Designing a minibinder for a Sphingomonadaceae DUF2489 protein

The binder covers a mostly helical surface, where hydrophobic side chains mingle with glutamates, on a DUF2489 domain-containing protein from Sphingomonadaceae. All structures and binding outcomes here are computed predictions, not measurements.

Target sequence: MSLNAIDIEQARERISVMANAMLSGDCSYIEGVRTICGLFQRARVDRFAEPFITFVAIDSETDAVPVSKVREQWHSDAKVKFETEWNEAESYAKLVGEPACRAAIAWVRQHPTYGS

Starting binder, 93 residues: SAADKKIVIRFDIPASEARALLESVAAEIEEELRSLGADYRFTPDGNELIGLLADPDREPALSPPAVVVRIRELLDTMPRLRNIRTMIFIKPN

Structure prediction before any mutation:
Amino acid sequence: MSLNAIDIEQARERISVMANAMLSGDCSYIEGVRTICGLFQRARVDRFAEPFITFVAIDSETDAVPVSKVREQWHSDAKVKFETEWNEAESYAKLVGEPACRAAIAWVRQHPTYGS
Amino acid sequence: SAADKKIVIRFDIPASEARALLESVAAEIEEELRSLGADYRFTPDGNELIGLLADPDREPALSPPAVVVRIRELLDTMPRLRNIRTMIFIKPN
């Protein structure tokens, strides 16, 4: 197995591991999607094909959730607004992302780099 | 399927100020998506645009997630939205 094939296989396994963590509740969907999107190039997956385009859509829309600026202002009103926006964004990410996670796990299983 | 979904675009502005802007943005979105084979109609509802397939029996060329990506790219080109936060959701119809 070439070093490139090893790197690709490892990146694809990380996508599968992260997708499983999101499904089990061990990782939030917002954070898990961000991690998965960061792996697309190394995993040599087409970010515009299903199921990966779904993660792109979620990441694009959850990237606007204010996190660092709200933390700097730690007021009771700012905390409530941040928690509400986070919960809404996370609920959306889970609704759309759960079937995408299942599809990504299946995709990785169906596309081994070893022995191809 | 795409017919089982609606696309919701929320604009962070008061609903009382939203209508004219949303109608203008809806027209541009509809034109862009039609050129890409995805015939959606976007209707204002308060500070949101609600997008549904014009013909639910015809499969569009773009899946709902692909539609979201293209809408986001288009909105980011509109100077009139520069200071207006938007969020784009896929929700059950």

The binder meets this surface mainly through helix 2 and strand 4. Each variant is made from, and compared with, the best design so far, and its edits carry forward only if it does better.

1. Q: Does p.Arg10Val + p.Ile88Leu tend to improve or spoil predicted binding? A: It spoils it badly. Arg10, on binder strand 1, forms a salt bridge with target Glu88, while binder Ile88, on strand 4, rests against target Glu61 and makes a backbone hydrogen bond to it. Valine cannot keep the salt bridge, but the variant has no reliable placement to show which loss matters.

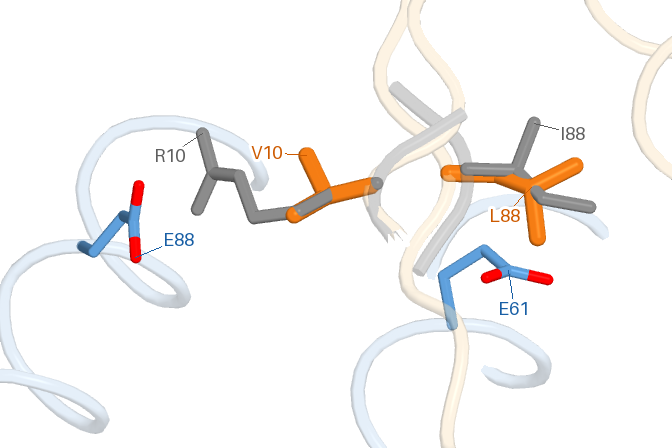
Edits p.Arg10Val + p.Ile88Leu are overlaid on the earlier pose near target Glu61 and Glu88, with old side chains gray, new ones orange and target residues blue. The close-ups each come from a single predicted structure, whose polar contacts are dashed; the description keeps to bonds found in a majority of the models.

2. Q: Which way does predicted affinity move with p.Arg85Lys + p.Ile88Leu? A: Downward. The binder's loop residue Arg85 pairs with target Glu85, and the new contacts are uncertain. Lysine keeps the charge and leucine the hydrophobicity, so side-chain shape may matter at one or both positions.

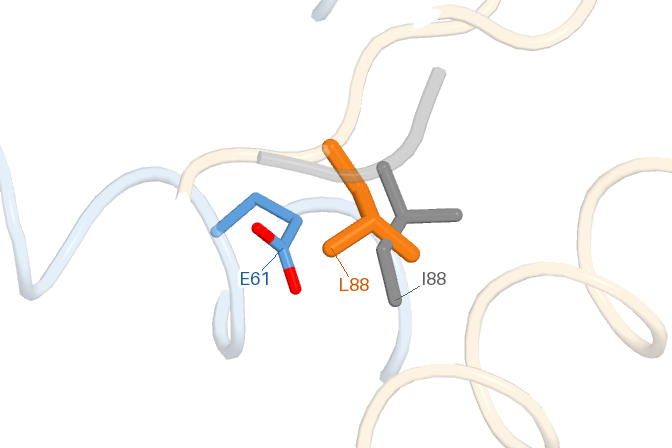
Edit p.Ile88Leu is shown beside target Glu61.

3. Q: Is modelled binding preserved, improved or reduced following p.Arg72Asn + p.Phe89Tyr? A: Greatly reduced. Neutral asparagine cannot replace the salt bridge from Arg72, on helix 2, to target Glu61. Tyrosine adds a hydroxyl to the strand 4 ring that lies against target Tyr92. No dependable complex emerges, and either edit could be responsible.

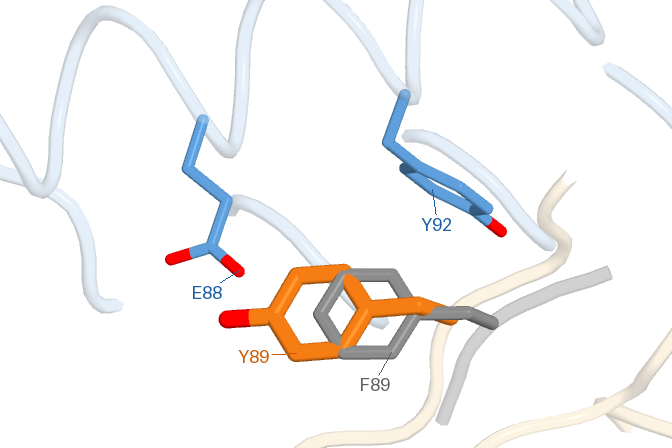
Edit p.Phe89Tyr is shown with target Glu88 and Tyr92.

4. Q: Can p.Ala66Asp + p.Val69Ile be regarded as beneficial for engaging the target? A: No, it is predicted to be detrimental. On helix 2, Asp66 presses against target Ile53, which alanine only grazes, and Ile69 keeps valine's contacts with target Ile53, Val56 and Ala57. Binder Ser63 loses its hydrogen bond to target Glu50. A charge against hydrophobic surface, or the added bulk, may be the cost.

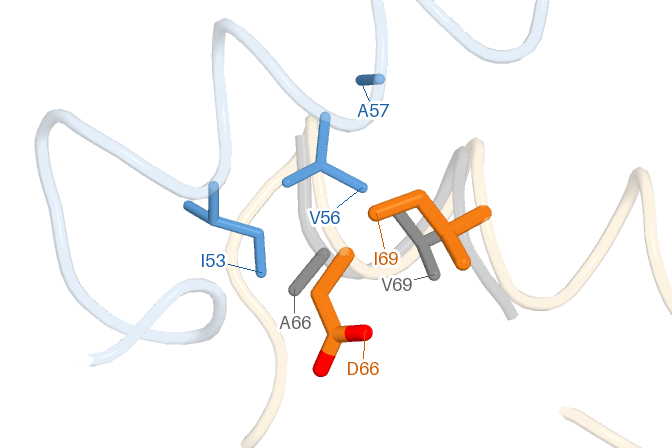
Edits p.Ala66Asp + p.Val69Ile are shown with target Ile53, Val56 and Ala57.

5. Q: Does p.Ser63Tyr + p.Pro65Asn reduce the binder's predicted affinity? A: Yes, sharply. A bulky ring replaces the loop serine that bonds to target Glu50, and a polar amide replaces the helix 2 proline lying on target Ile53 and Thr54. Either could upset a close fit, though the variant's position is too uncertain to tell.

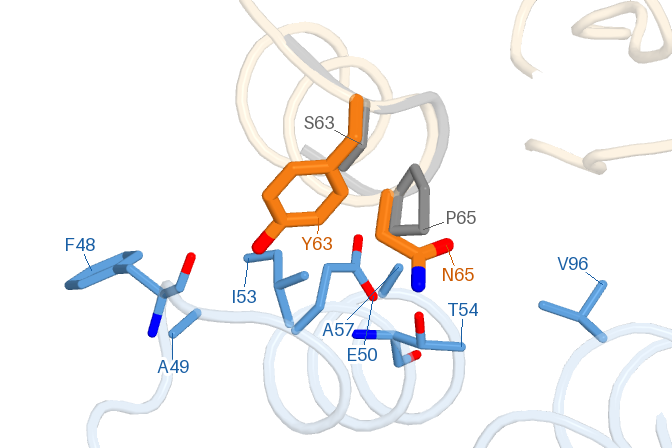
Edits p.Ser63Tyr + p.Pro65Asn are overlaid on the earlier pose near target Glu50, Ile53 and Thr54.

6. Q: Is p.Pro65Asn + p.Ile90Phe expected to improve or spoil binding? A: To spoil it severely. Besides giving up the proline, this variant enlarges the strand 4 side chain that touches target Val96. It finds no convincing docked position, perhaps through lost packing at binder position 65 or crowding at 90.

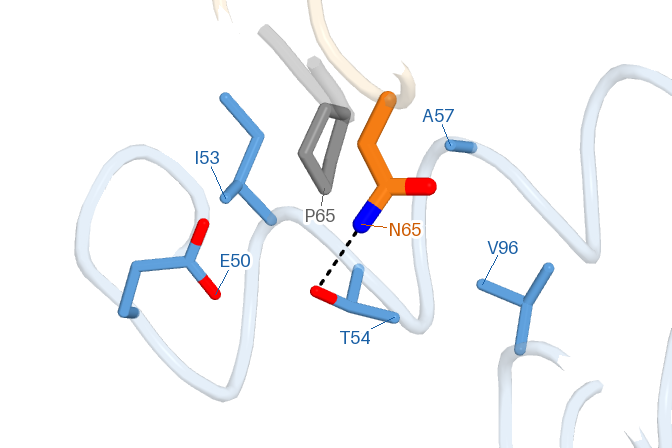
Edit p.Pro65Asn is shown with target Ile53, Thr54 and Val96.

7. Q: In which direction does computed affinity move with p.Val68Trp + p.Ile90Tyr? A: Far downward. Val68, on helix 2, sits against target Ala57 and Glu61, and binder Ile90 against target Val96. Two large aromatics may not fit where these smaller aliphatic groups do, although their contacts cannot be assigned.

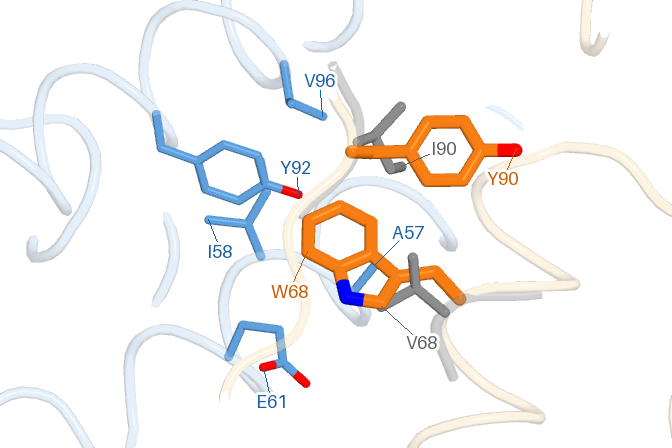
Edits p.Val68Trp + p.Ile90Tyr are shown with target Ala57, Glu61, Tyr92 and Val96.

8. Q: Is predicted binding preserved, improved or reduced following p.Phe89Arg + p.Ile90Val? A: Greatly improved. Binder Arg89 lies against target Tyr92, as phenylalanine does. At binder position 90, packing with target Val96 gives way to a backbone hydrogen bond to Tyr92. Arginine plausibly suits the acidic surroundings, and the smaller valine may let the strand approach, but their effects are not separated. Both edits carry forward.

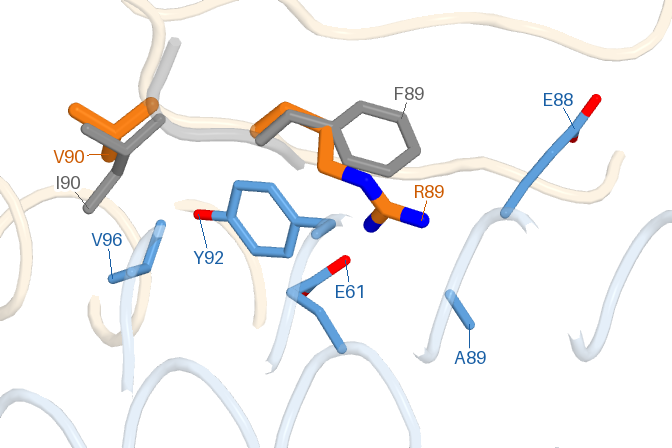
Edits p.Phe89Arg + p.Ile90Val are shown with target Glu61, Glu88, Tyr92 and Val96.

9. Q: Can p.Arg72Ser + p.Val90Ile be considered beneficial for modelled binding? A: No, it is highly detrimental. Serine cannot form the salt bridge to target Glu61, and isoleucine restores bulk where the binder backbone bonds to target Tyr92. As with the earlier replacement of Arg72, no trustworthy arrangement results, which hints that this charge pair matters.

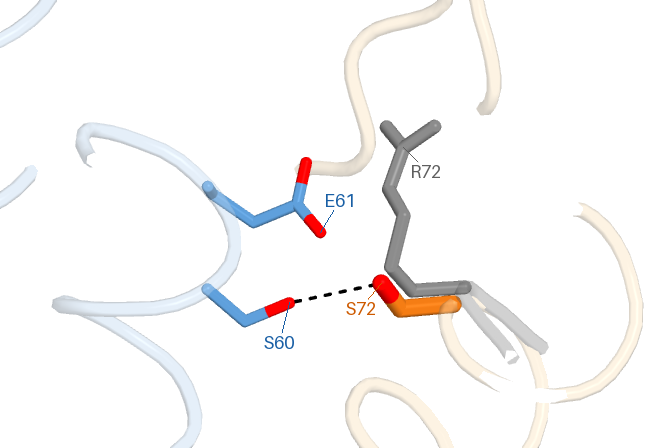
Edit p.Arg72Ser is shown with target Ser60 and Glu61.

10. Q: Does p.Pro65Val + p.Arg89Phe reduce expected affinity? A: Yes, by a wide margin. Binder Val65 keeps target Thr54 but trades Ile53 for Val96, and binder Phe89 spreads over target Glu88, Ala89 and Tyr92. Binder Val90 loses its backbone hydrogen bond, and Val68 and Val69 lose some packing. New contacts, including a salt bridge from binder Lys91 to target Glu88, apparently do not compensate.

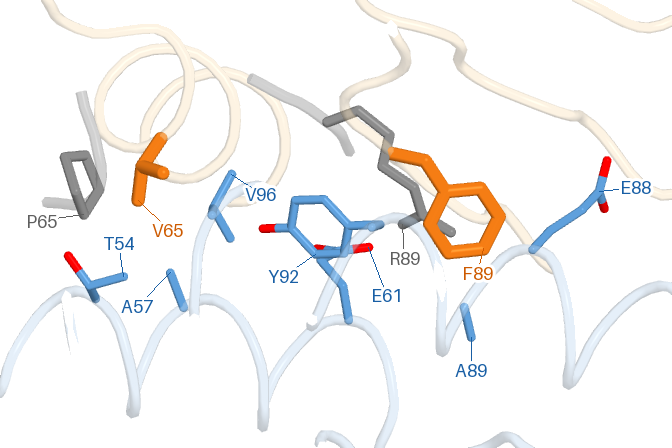
Edits p.Pro65Val + p.Arg89Phe are shown with target Thr54, Glu88, Ala89, Tyr92 and Val96.

11. Q: Does p.Met87Leu + p.Arg89Phe tend to improve or spoil computed binding? A: It spoils it greatly. On strand 4, methionine and leucine alike only brush target Glu61. Binder Phe89 again covers target Glu88, Ala89 and Tyr92. Binder Val90 gains packing but loses its hydrogen bond, and Pro65 leaves target Ile53. Suspicion falls on the repeated removal of arginine.

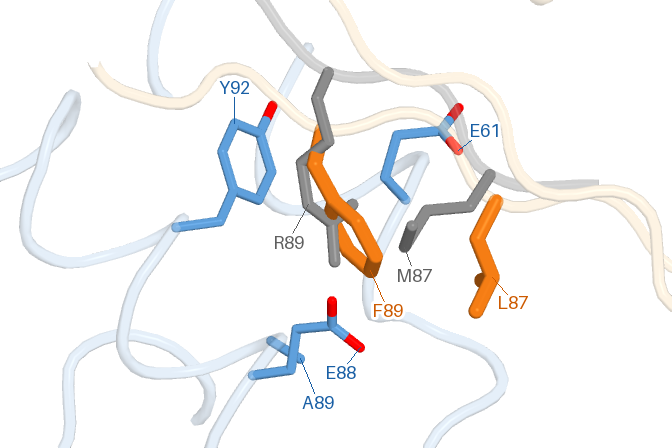
Edits p.Met87Leu + p.Arg89Phe are shown with target Glu61, Glu88, Ala89 and Tyr92.

12. Q: Where does predicted affinity go with p.Glu32Leu + p.Arg89Trp? A: Steeply downward. Position 32, on binder helix 1, has no lasting target contact before or after. Binder Trp89 lies on target Glu88 and Tyr92, and the Val90 hydrogen bond disappears again. An aromatic ring seems a poor substitute for arginine here, though Leu32 could also affect the binder's fold.

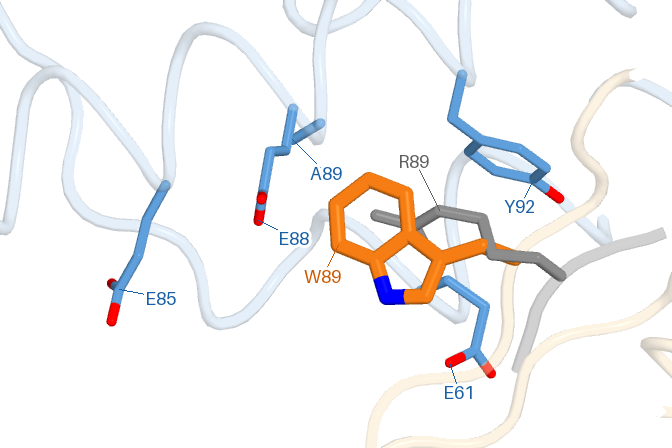
Edit p.Arg89Trp is shown with target Glu88 and Tyr92.

13. Q: Is modelled binding preserved, improved or reduced after p.Arg72Lys + p.Ile88Leu? A: Strongly reduced. Both original residues hold target Glu61, and with their replacements the binder cannot be placed reliably. Since charge and hydrophobicity are conserved, this site may need arginine's reach and forked tip, isoleucine's strand-favoring branch, or both.

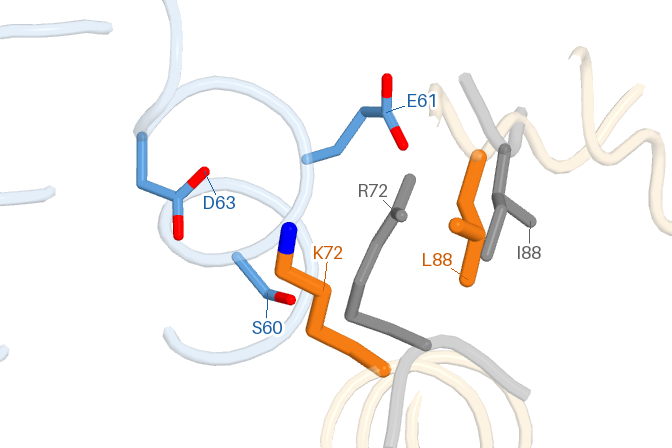
Edits p.Arg72Lys + p.Ile88Leu are shown with target Ser60, Glu61 and Asp63.

14. Q: Can p.Pro65Val + p.Val68Gln be regarded as helpful for engaging the target? A: No, it is predicted to be detrimental. Binder Val65 only skims target Ile53, Thr54 and Ala57. Binder Gln68 exchanges packing against target Ala57 and Glu61 for a hydrogen bond to Tyr92, while Val90 of the binder loses its own bond to that tyrosine. Looser helix packing may outweigh the new bond.

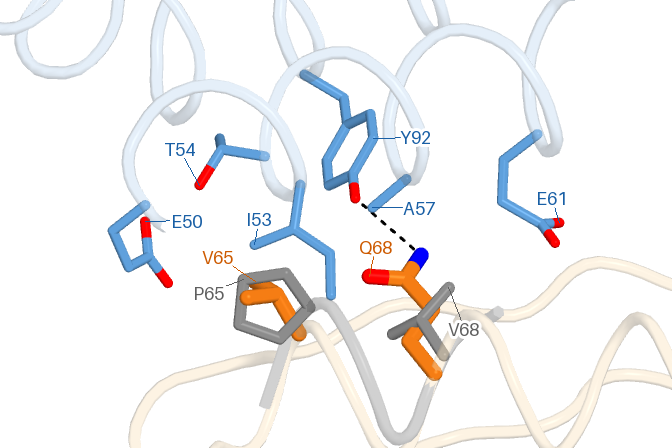
Edits p.Pro65Val + p.Val68Gln are shown with target Ile53, Thr54, Ala57, Glu61 and Tyr92.

15. Q: Does p.Leu52Tyr + p.Val68Thr reduce predicted affinity? A: No, it raises it. Position 52, on binder strand 3, makes no steady contact either way, and Thr68, valine-sized but polar, only grazes target Ala57. These contacts do not explain the gain, but shifts elsewhere might. Binder Arg89 gains a salt bridge to target Glu88, binder Ala66 settles on target Ile53, and binder Pro65 moves from Ile53 to target Val96. The binder's Arg85 salt bridge and Val90 hydrogen bond are lost, so neither appears essential. Both edits carry forward.

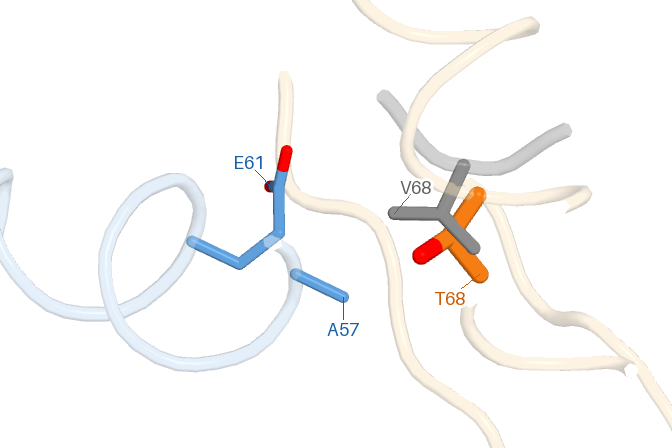
Edit p.Val68Thr is shown with target Ala57 and Glu61.

16. Q: Is p.Ala66Leu + p.Pro92Trp expected to improve or spoil binding? A: To spoil it badly. Binder Leu66 still meets target Ile53, while on strand 4 Trp92 contacts target Val96 instead of proline's partner, Leu95. Binder Pro65 shifts back to target Ile53, and both the hydrogen bond to target Glu50 and the Arg89 salt bridge vanish. The larger side chains may push the binder out of register.

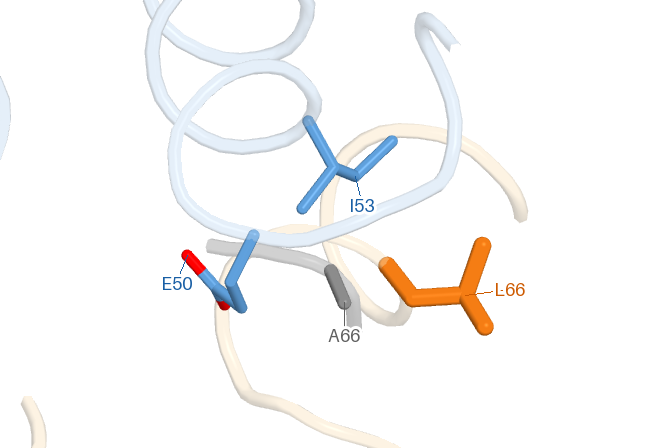
Edit p.Ala66Leu is shown with target Glu50 and Ile53.

The best design overall is variant 15, which carries p.Leu52Tyr + p.Val68Thr + p.Phe89Arg + p.Ile90Val. Its interface is modelled with confidence, and its predicted binding is far better than that of the starting binder.

Final sequence: SAADKKIVIRFDIPASEARALLESVAAEIEEELRSLGADYRFTPDGNELIGYLADPDREPALSPPAVTVRIRELLDTMPRLRNIRTMIRVKPN

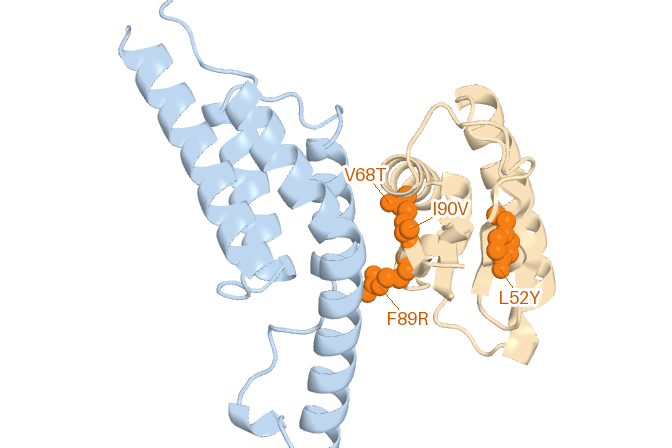
The final complex shows the target in pale blue and the binder in pale orange, with side chains that differ from the start as orange spheres.

What does this target want from a binder? The predictions favor arginines facing its glutamates. Binder Arg72 pairs with target Glu61, which binder Ile88 also holds through packing and a backbone hydrogen bond. Binder Arg89 reaches three target residues, pairing with Glu88, lying against Tyr92 and bonding to the backbone of Glu61.

Around these, the predictions favor compact side chains: binder Ser63 at target Glu50, Pro65 at target Thr54 and Val96, Ala66 at target Ile53, Val69 at target Val56 and Ala57, Val90 at target Val96, and Pro92 at target Leu95. Binder Thr68 is favored in combination with Tyr52.

They disfavor aromatics at binder position 89, extra bulk at the compact positions, and replacement of Pro65, Arg72 or Ile88, even by close relatives at the last two. Because every variant combines two edits, each single-position preference remains an inference.